Researcher: The target is a DUF5071 domain-containing protein from Neisseria: MFKDELNEFIRLISDPESELDEWYLSDFKDEHIWKMQSYEAFSCLREAVPYLFAYPRYGYELLEIISALKETSDTTELFYEPGIVPLLIDLYKEDSYLINMVKRIFNCRYGKLSLSG

The starting binder is a nanobody: QVQLQESGGGLVQPGSSLRLSCAASGFTSDDYLDHWVRQAPGKGPEWVSSIFNSGGLTNYATSVKGRFSISRDNPSKTLYLQMNSLRPEDSAVYYCARMEMSPSSGSPRDGYYRGQGTQVTVSS

In silico complex, binder last:
């Protein structure tokens, strides 16, 4: 299950005794994402979005994973509730690189966001 | 019908404490992330804190870390936010939200739910 692999990935990158080389993230993508069928990637994409709020400390890794899942899914379908985009912008407000990733991945038009459900 | 209902807001003085509650009903999934968000008039929404349904992993916005504590009581299906050392800038409508990690079959939406909110006003 992709969720099990994602949970193990988070465990490894959060363990100070892990010996990660510079390829840790690309290796994860190679092994677990690029081989997926589109429908599988879409399902995993939807499951991965909540991880951004669960593990804000690993925003770079998670946004890269979500980006890879989105690309593999080749989707034009909405995979998130639009009201989360302002929360993601706020979550990463101190990091312009991550903000730009959010805007690219979530295809948002800045300034028209709302909490109404 | 799923529902999240916040309560416990009010008007308090700076330095006071409040405890917010969020009662969840009608949900069938047991794999989710709950969180608190807040929105002051004329401002964008702000994520405050999150917790897994297991109760293990908690995270906080820098602006509230050390002052706020998120928790849950699974038997009562209730999420809490303990807010200590309240400041005027904490004034907002507070919403609880739930993100399902494994969306139910047949639903086209992404499994995100939010309550109606409870007002917190911190004023001298």
């Amino acid at each position: 299950m992709f969720k099990d692999e994602l949970n193990e990935f988070i465990r490894l990158i959060s363990d100070p005794e892990s010996e990660l080389d510079e390829w840790y993230l690309s290796d994860f993508k190679d092994e677990h994402i690029w081989k997926m069928q589109s429908y599988e990637a879409f399902s995993c994409l939807r499951e991965a979005v909540p991880y951004l709020f669960a593990y804000p400390r690993y925003g770079y890794e998670l946004l890269e994973i979500i980006s890879a899942l989105k690309e593999t899914s080749d989707t034009t379908e909405l995979f998130y509730e639009p009201g989360i985009v302002p929360l993601l912008i706020d979550l990463y407000k101190e990091d312009s690189y991550l903000i730009n990733m959010v805007k690219r991945i979530f295809n948002c038009r800045y300034g028209k966001l709302s909490l109404s459900g | 019908q799923v529902q999240l209902q916040e309560s416990g807001g009010g008007l308090v003085q700076p330095g006071s404490s409040l405890r917010l509650s969020c009662a969840a009903s009608g949900f069938t999934s047991d794999d989710y992330l709950d969180h608190w968000v807040r929105q002051a008039p004329g401002k964008g929404p702000e994520w405050v804190s999150s917790i897994f349904n297991s109760g293990g992993l908690t995270n906080y916005a820098t602006s509230v870390k050390g002052r706020f504590s998120i928790s849950r009581d699974n038997p009562s299906k209730t999420l809490y936010l303990q807010m200590n050392s309240l400041r005027p800038e904490d004034s907002a409508v507070y919403y609880c939200a739930r993100m399902e990690m494994s969306p139910s079959s047949g639903s086209p939406r992404d499994g995100y739910y939010r309550g109606q909110g409870t007002q917190v006003t911190v004023s001298s």

Where do they meet?

Modeller: On a mostly helical surface. The binder's CDR loops surround target Pro50 through Pro56 and reach target Lys3, Arg46, Glu81 and Ile84, while its framework covers target Pro86, Leu87, Asp90 and Leu91. Numbering is sequential along each chain, not an antibody scheme. Nothing here is measured in a lab: structures and outcomes alike are computed.

Researcher: Binder Tyr112 to Met, in CDR3: keep or toss?

Modeller: Toss; predicted binding worsens. The tyrosine lies against target Glu81 and Ile84. A flexible methionine may replace that broad ring poorly, though the mutant has no reliable placement to inspect.

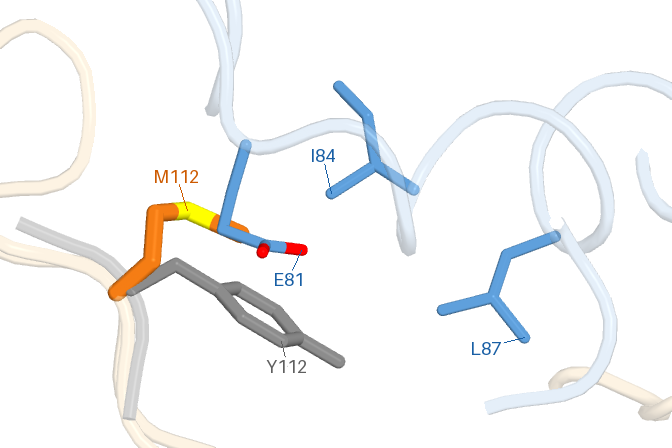
Binder Tyr112 to Met, with the old side chain gray, the new one orange, and target Glu81, Ile84 and Leu87 blue. The close-ups each come from a single predicted structure, whose polar contacts are dashed; the text counts only contacts that most of the models share.

Researcher: Any binding benefit from Met101 to Arg with Ser107 to Lys, both in CDR3?

Modeller: None. They are a large predicted liability. Met101 rests on target Pro50 and Tyr51, and Ser107 grazes target Arg46. Positive charge may suit neither spot, but the new contacts are uncertain.

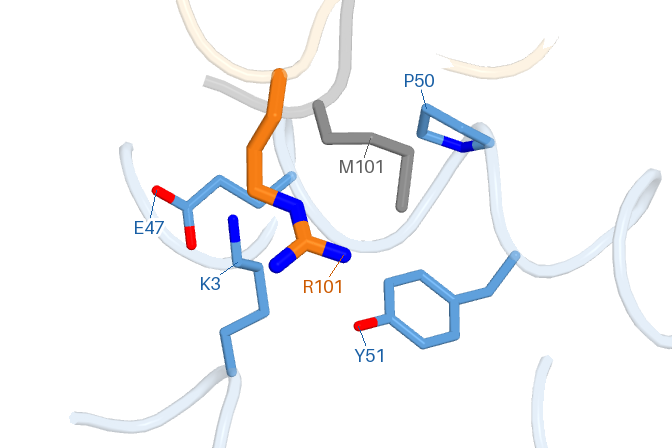
Binder Met101 to Arg, overlaid on the earlier pose, with target Lys3, Glu47, Pro50 and Tyr51.

Researcher: Describe the predicted affinity after Met101 to Asn with Pro108 to Gln.

Modeller: It falls sharply, leaving no dependable pose. Asparagine may be too short and polar to cover target Pro50 and Tyr51. Losing the proline, which brushes target Arg46, could also loosen CDR3.

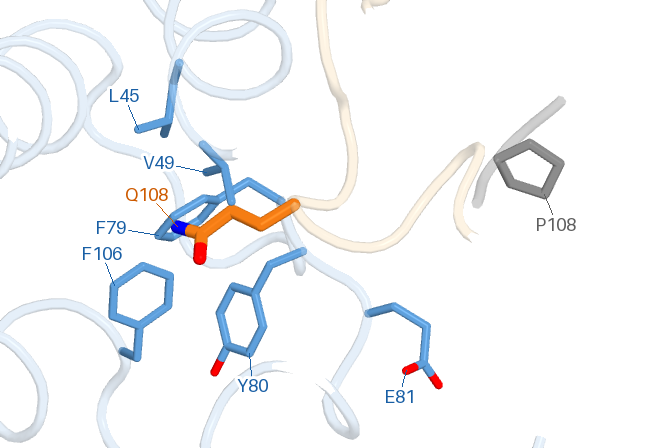
Binder Pro108 to Gln, overlaid on the earlier pose, with target Phe79, Tyr80 and Glu81.

Researcher: What does Leu57 to Pro, in CDR2, do to the strength of the complex?

Modeller: Strengthens it in the prediction, making this the current lead. Leucine leans on target Tyr55 while proline only skims it, so the contacts don't explain the gain. Proline may steady the loop.

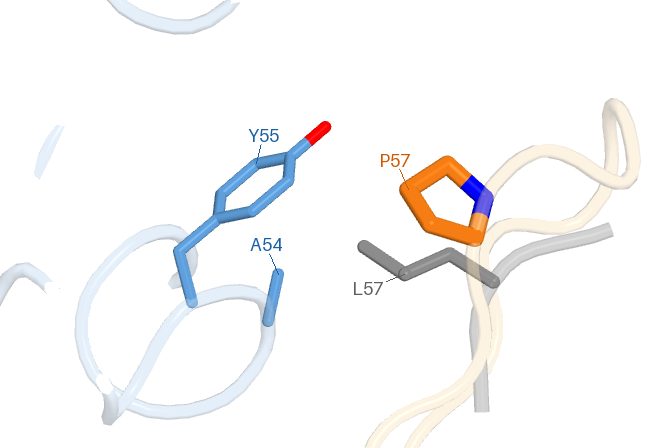
Binder Leu57 to Pro beside target Ala54 and Tyr55.

Researcher: Evaluate Met99 to Gly with Ser107 to Asn, in CDR3: better, worse or equivalent?

Modeller: A far worse predicted binder, with no convincing placement. Glycine removes the side chain covering target Pro50 and Phe53, probably leaving a hollow, though the change near target Arg46 may contribute.

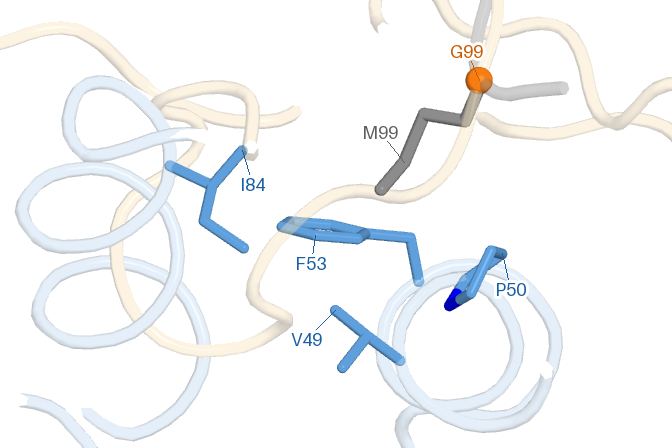
Binder Met99 to Gly, overlaid on the earlier pose, with target Pro50, Phe53 and Ile84.

Researcher: Phe52 to Trp, in CDR2: keep or toss?

Modeller: Keep; modelled binding improves, and Trp52 joins Pro57 in the current lead. Both rings cover target Ala54 and Tyr55, but tryptophan also reaches target Tyr51 and hydrogen-bonds to target Tyr55. Its larger surface and ring NH plausibly suit these tyrosines.

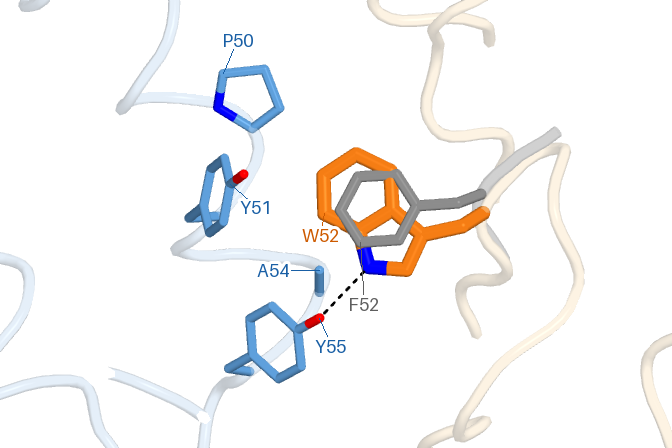
Binder Phe52 to Trp with target Tyr51, Ala54 and Tyr55.

Researcher: Any benefit from Leu33 to Val, in CDR1, with Trp52 to Leu?

Modeller: No predicted benefit, no harm, so the current lead stays. Val33 loses target Phe53, and Leu52 loses target Tyr51 and the hydrogen bond. New contacts may compensate: binder Ser102 bonds to target Lys3, and binder Pro103 meets target Arg46.

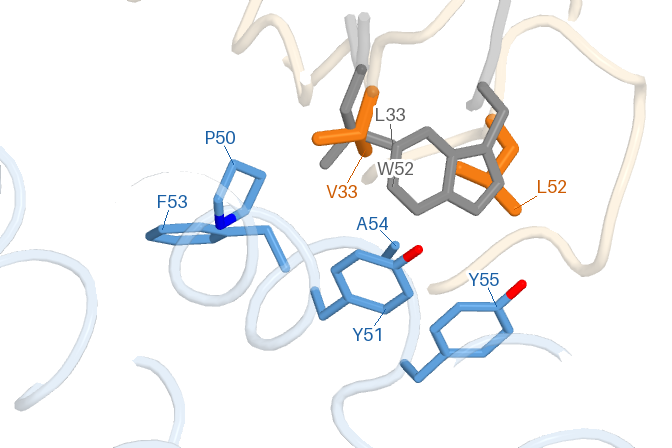
Binder Leu33 to Val and Trp52 to Leu with target Tyr51, Phe53, Ala54 and Tyr55.

Researcher: How does predicted affinity respond to Tyr112 to Leu?

Modeller: It falls steeply. Leucine still touches target Glu81 and Ile84, although binder Arg109 loses its contact with that glutamate. Since methionine also fares poorly, hydrophobicity alone seems insufficient here; tyrosine's ring or hydroxyl may matter.

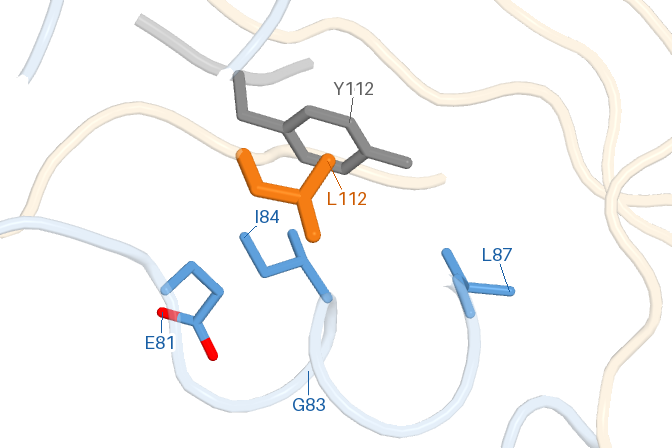
Binder Tyr112 to Leu with target Glu81, Ile84 and Leu87.

Researcher: What do Asp31 to Met and Leu33 to Phe, in CDR1, do to the complex?

Modeller: Weaken it greatly, by prediction, and leave its arrangement uncertain. Methionine cannot keep Asp31's salt bridge to target Lys3. Phenylalanine may also crowd target Pro50, Phe53 and Ala54, where leucine fits. Either could be responsible.

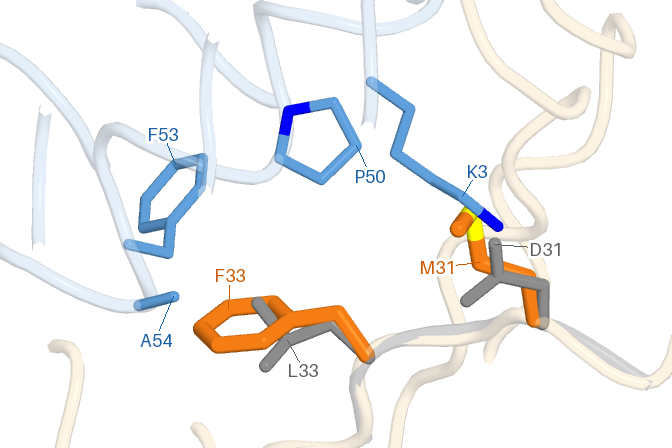
Binder Asp31 to Met and Leu33 to Phe, overlaid on the earlier pose, with target Lys3, Pro50, Phe53 and Ala54.

Researcher: Evaluate Leu33 to Arg together with Ser50 to Ala in CDR2.

Modeller: A much worse binder as modelled, in a different pose. Arg33 leaves leucine's nonpolar patch for target Leu87 and a salt bridge with target Asp90. Ala50 lacks serine's hydrogen bond to the target Phe53 backbone and just grazes target Leu87. A new salt bridge need not mean a better interface.

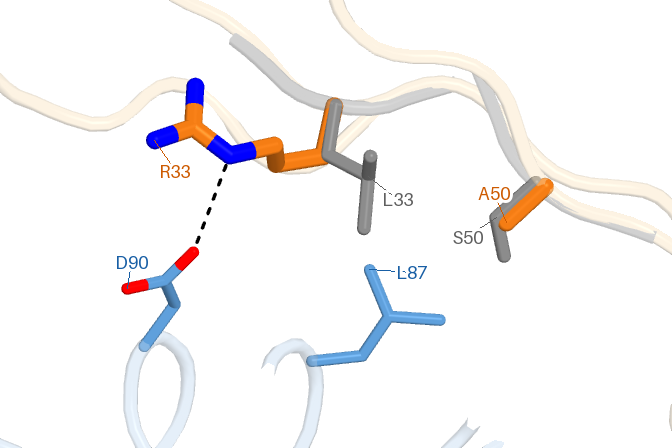
Binder Leu33 to Arg and Ser50 to Ala near target Leu87 and Asp90, with the old binder overlaid on the new pose.

Researcher: Gly106 to Ser, in CDR3: keep or toss?

Modeller: Either. Predicted binding is unaffected, and the current lead retains glycine. A glancing contact with target Arg46 becomes a backbone hydrogen bond, apparently worth little.

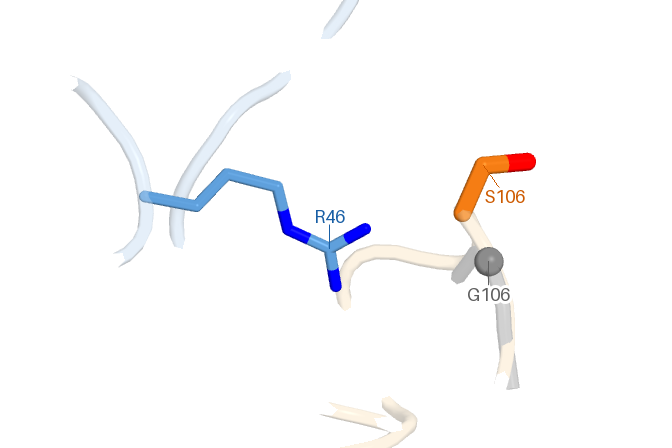
Binder Gly106 to Ser beside target Arg46.

Researcher: Any benefit from Arg109 to Ser, in CDR3?

Modeller: Neither benefit nor harm is predicted, so arginine stays. It lies against target Glu81, which serine hardly reaches, suggesting that this contact is dispensable.

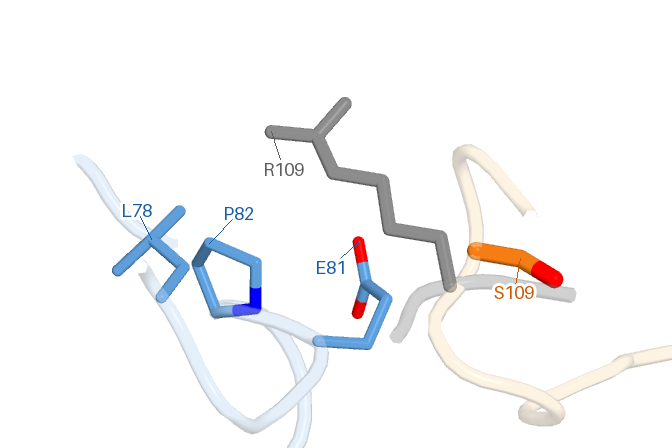
Binder Arg109 to Ser with target Leu78, Glu81 and Pro82.

Researcher: Describe the effect of Ser50 to Leu with Ser107 to Trp.

Modeller: Predicted affinity drops a long way, and no trustworthy pose emerges. Ser50 hydrogen-bonds to the target Phe53 backbone, and Ser107 has a backbone hydrogen bond with target Arg46. Leucine's side chain cannot make the former, and either bulky replacement might crowd the interface.

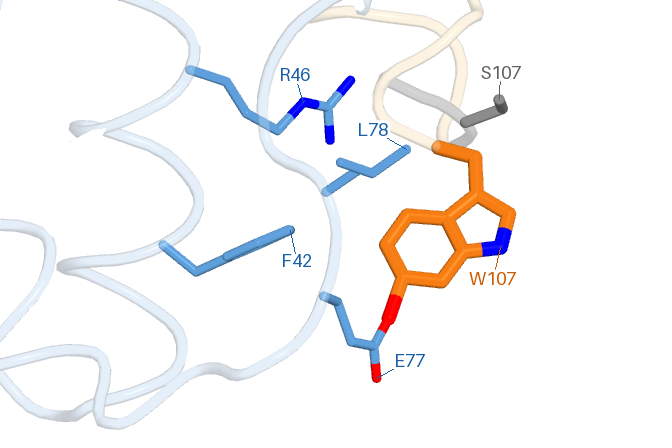
Binder Ser107 to Trp with target Phe42, Arg46, Glu77 and Leu78.

Researcher: What does Asn59 to Phe, in CDR2, do to the strength of the complex?

Modeller: Weakens it severely in the prediction. Asparagine hydrogen-bonds to the target Ala54 backbone and touches target Pro56. Phenylalanine meets target Pro50, Tyr51 and Ala54 in an altered pose, so the small polar side chain probably helps align the binder.

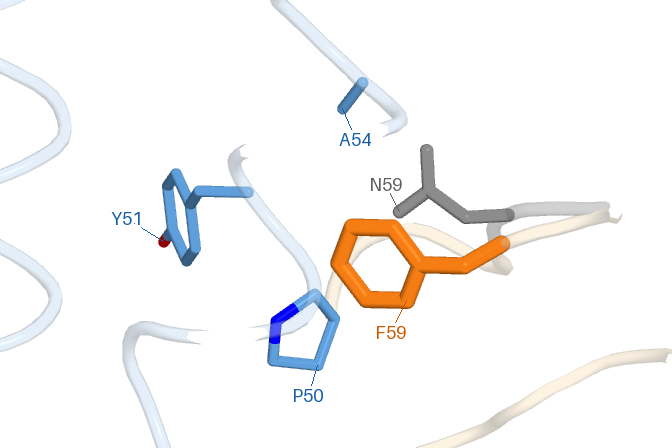
Binder Asn59 to Phe near target Pro50, Tyr51 and Ala54, with the old binder overlaid on the new pose.

Researcher: Met101 to Lys with Ser107 to Gln: better, worse or equivalent?

Modeller: Far worse, as computed. Met101 nestles among target Lys3, Glu47, Pro50 and Tyr51. The mutant sits differently, with Lys101 against target Asp90 and near the like charge of target Lys93, while Gln107 has no lasting contact. Losing methionine's packing is a plausible cause, though not an isolated one.

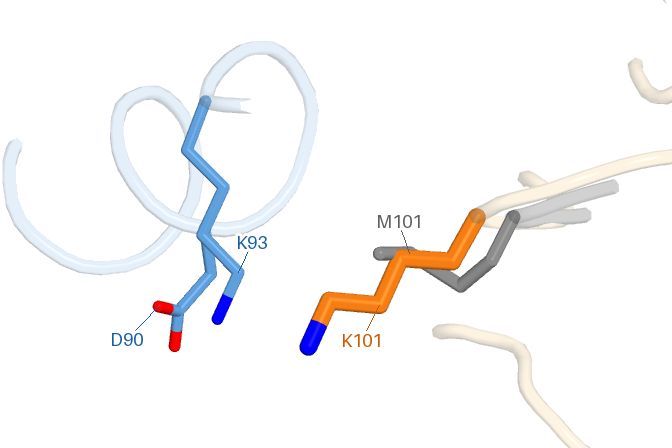
Binder Met101 to Lys near target Asp90 and Lys93, with the old binder overlaid on the new pose.

Researcher: Gly55 to Asn, in CDR2, with Gly106 to Ser: keep or toss?

Modeller: Keep; predicted binding improves, and both enter the current lead. Their own contacts don't explain it: before and after, binder position 55 has no steady partner and 106 only brushes target Arg46. Elsewhere, binder Met101 and Ser102 gain hydrogen bonds to target Lys3, and binder Pro103 meets target Glu47. Binder Leu33 loses target Pro50, and Trp52 its bond to target Tyr55. Ser106 alone is neutral, so Asn55 seems to help indirectly, perhaps in concert with it.

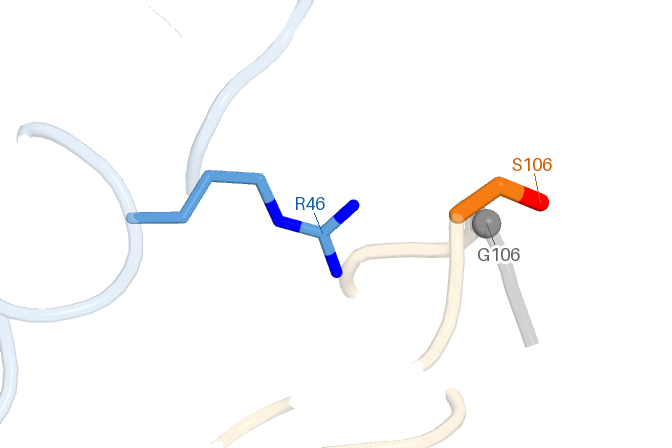
Binder Gly106 to Ser with target Arg46.

Researcher: Any benefit from Arg109 to Ser in this background?

Modeller: No predicted gain or loss, and the current lead stands. Here arginine forms a salt bridge with target Glu81, which serine scarcely touches, so even that pairing appears expendable. A backbone hydrogen bond to target Arg46 also moves from binder Ser105 to Ser104.

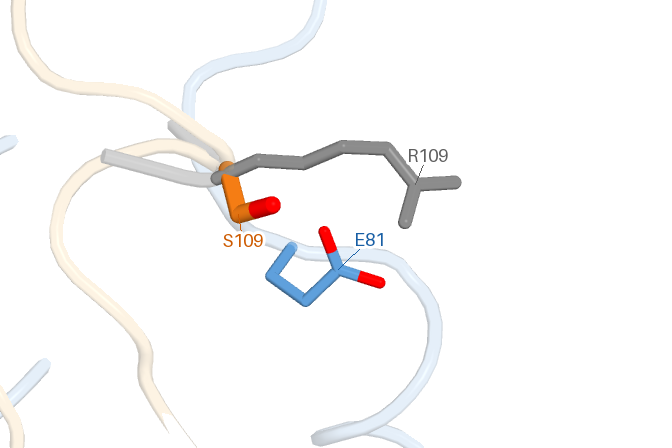
Binder Arg109 to Ser beside target Glu81.

Researcher: Describe the effect of Ser50 to Asn with Pro57 to Val.

Modeller: Predicted affinity rises, and both are kept. Asn50 preserves the hydrogen bond to the target Phe53 backbone, and valine rests on target Tyr55 as proline does in this background. Binder Asn59 gains a bond to that same backbone and binder Met99 reaches target Ile84, while binder Trp47 loses target Phe53. A subtly improved fit may explain it, but neither change can be credited alone.

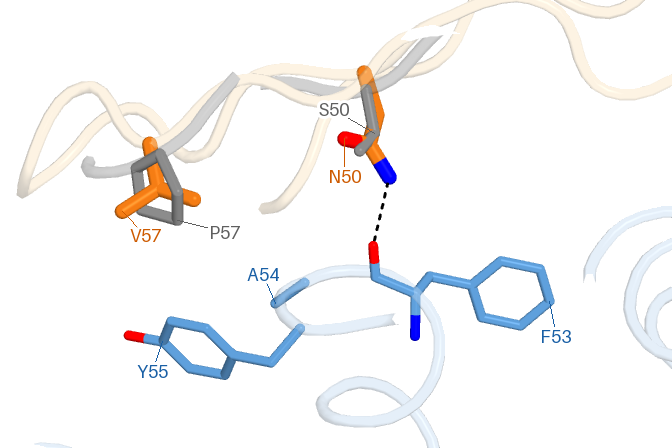
Binder Ser50 to Asn and Pro57 to Val with target Phe53, Ala54 and Tyr55.

Researcher: Which design ranks highest overall?

Modeller: That one, with far better predicted binding than the start. It carries Ser50 to Asn, Phe52 to Trp, Gly55 to Asn, Leu57 to Val and Gly106 to Ser: QVQLQESGGGLVQPGSSLRLSCAASGFTSDDYLDHWVRQAPGKGPEWVSNIWNSNGVTNYATSVKGRFSISRDNPSKTLYLQMNSLRPEDSAVYYCARMEMSPSSSSPRDGYYRGQGTQVTVSS

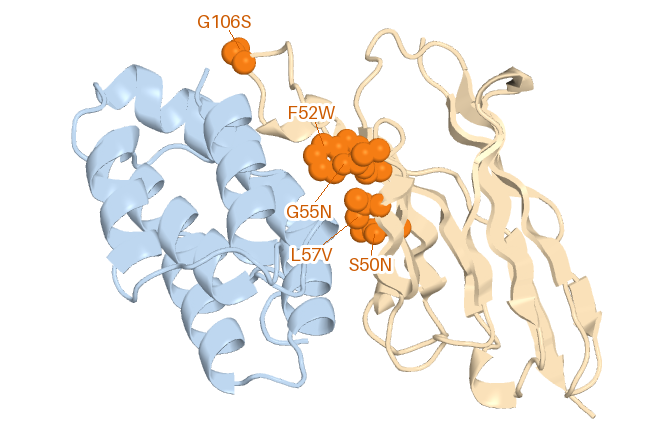
The final complex, with the target pale blue, the binder pale orange, and side chains that differ from the start as orange spheres.

Researcher: What does this target want from a binder?

Modeller: The predictions favor nonpolar cover for target Pro50, Tyr51, Phe53, Ala54 and Tyr55, supplied by binder Leu33, Trp52, Val57, Met99 and Met101. Beside that, they favor compact hydrogen-bond donors at binder positions 50 and 59 for the backbone of target Phe53 and Ala54, and tyrosine at binder position 112 against target Glu81 and Ile84.

Binder Asp31 pairs with target Lys3, and CDR3 backbone bonds hold target Arg46. Framework Val37, Pro45, Glu46 and Trp47 cover the target helix around Leu87 and Asp90, though no mutant tests them. Binder position 109 tolerates serine.

The predictions disfavor methionine or leucine at binder position 112 and phenylalanine at 59. With less certainty, because the changes come in pairs, they also argue against losing the acid at 31, bulk or charge at 33, nonpolar side chains at 50, glycine at 99, and polar or charged replacements at 101.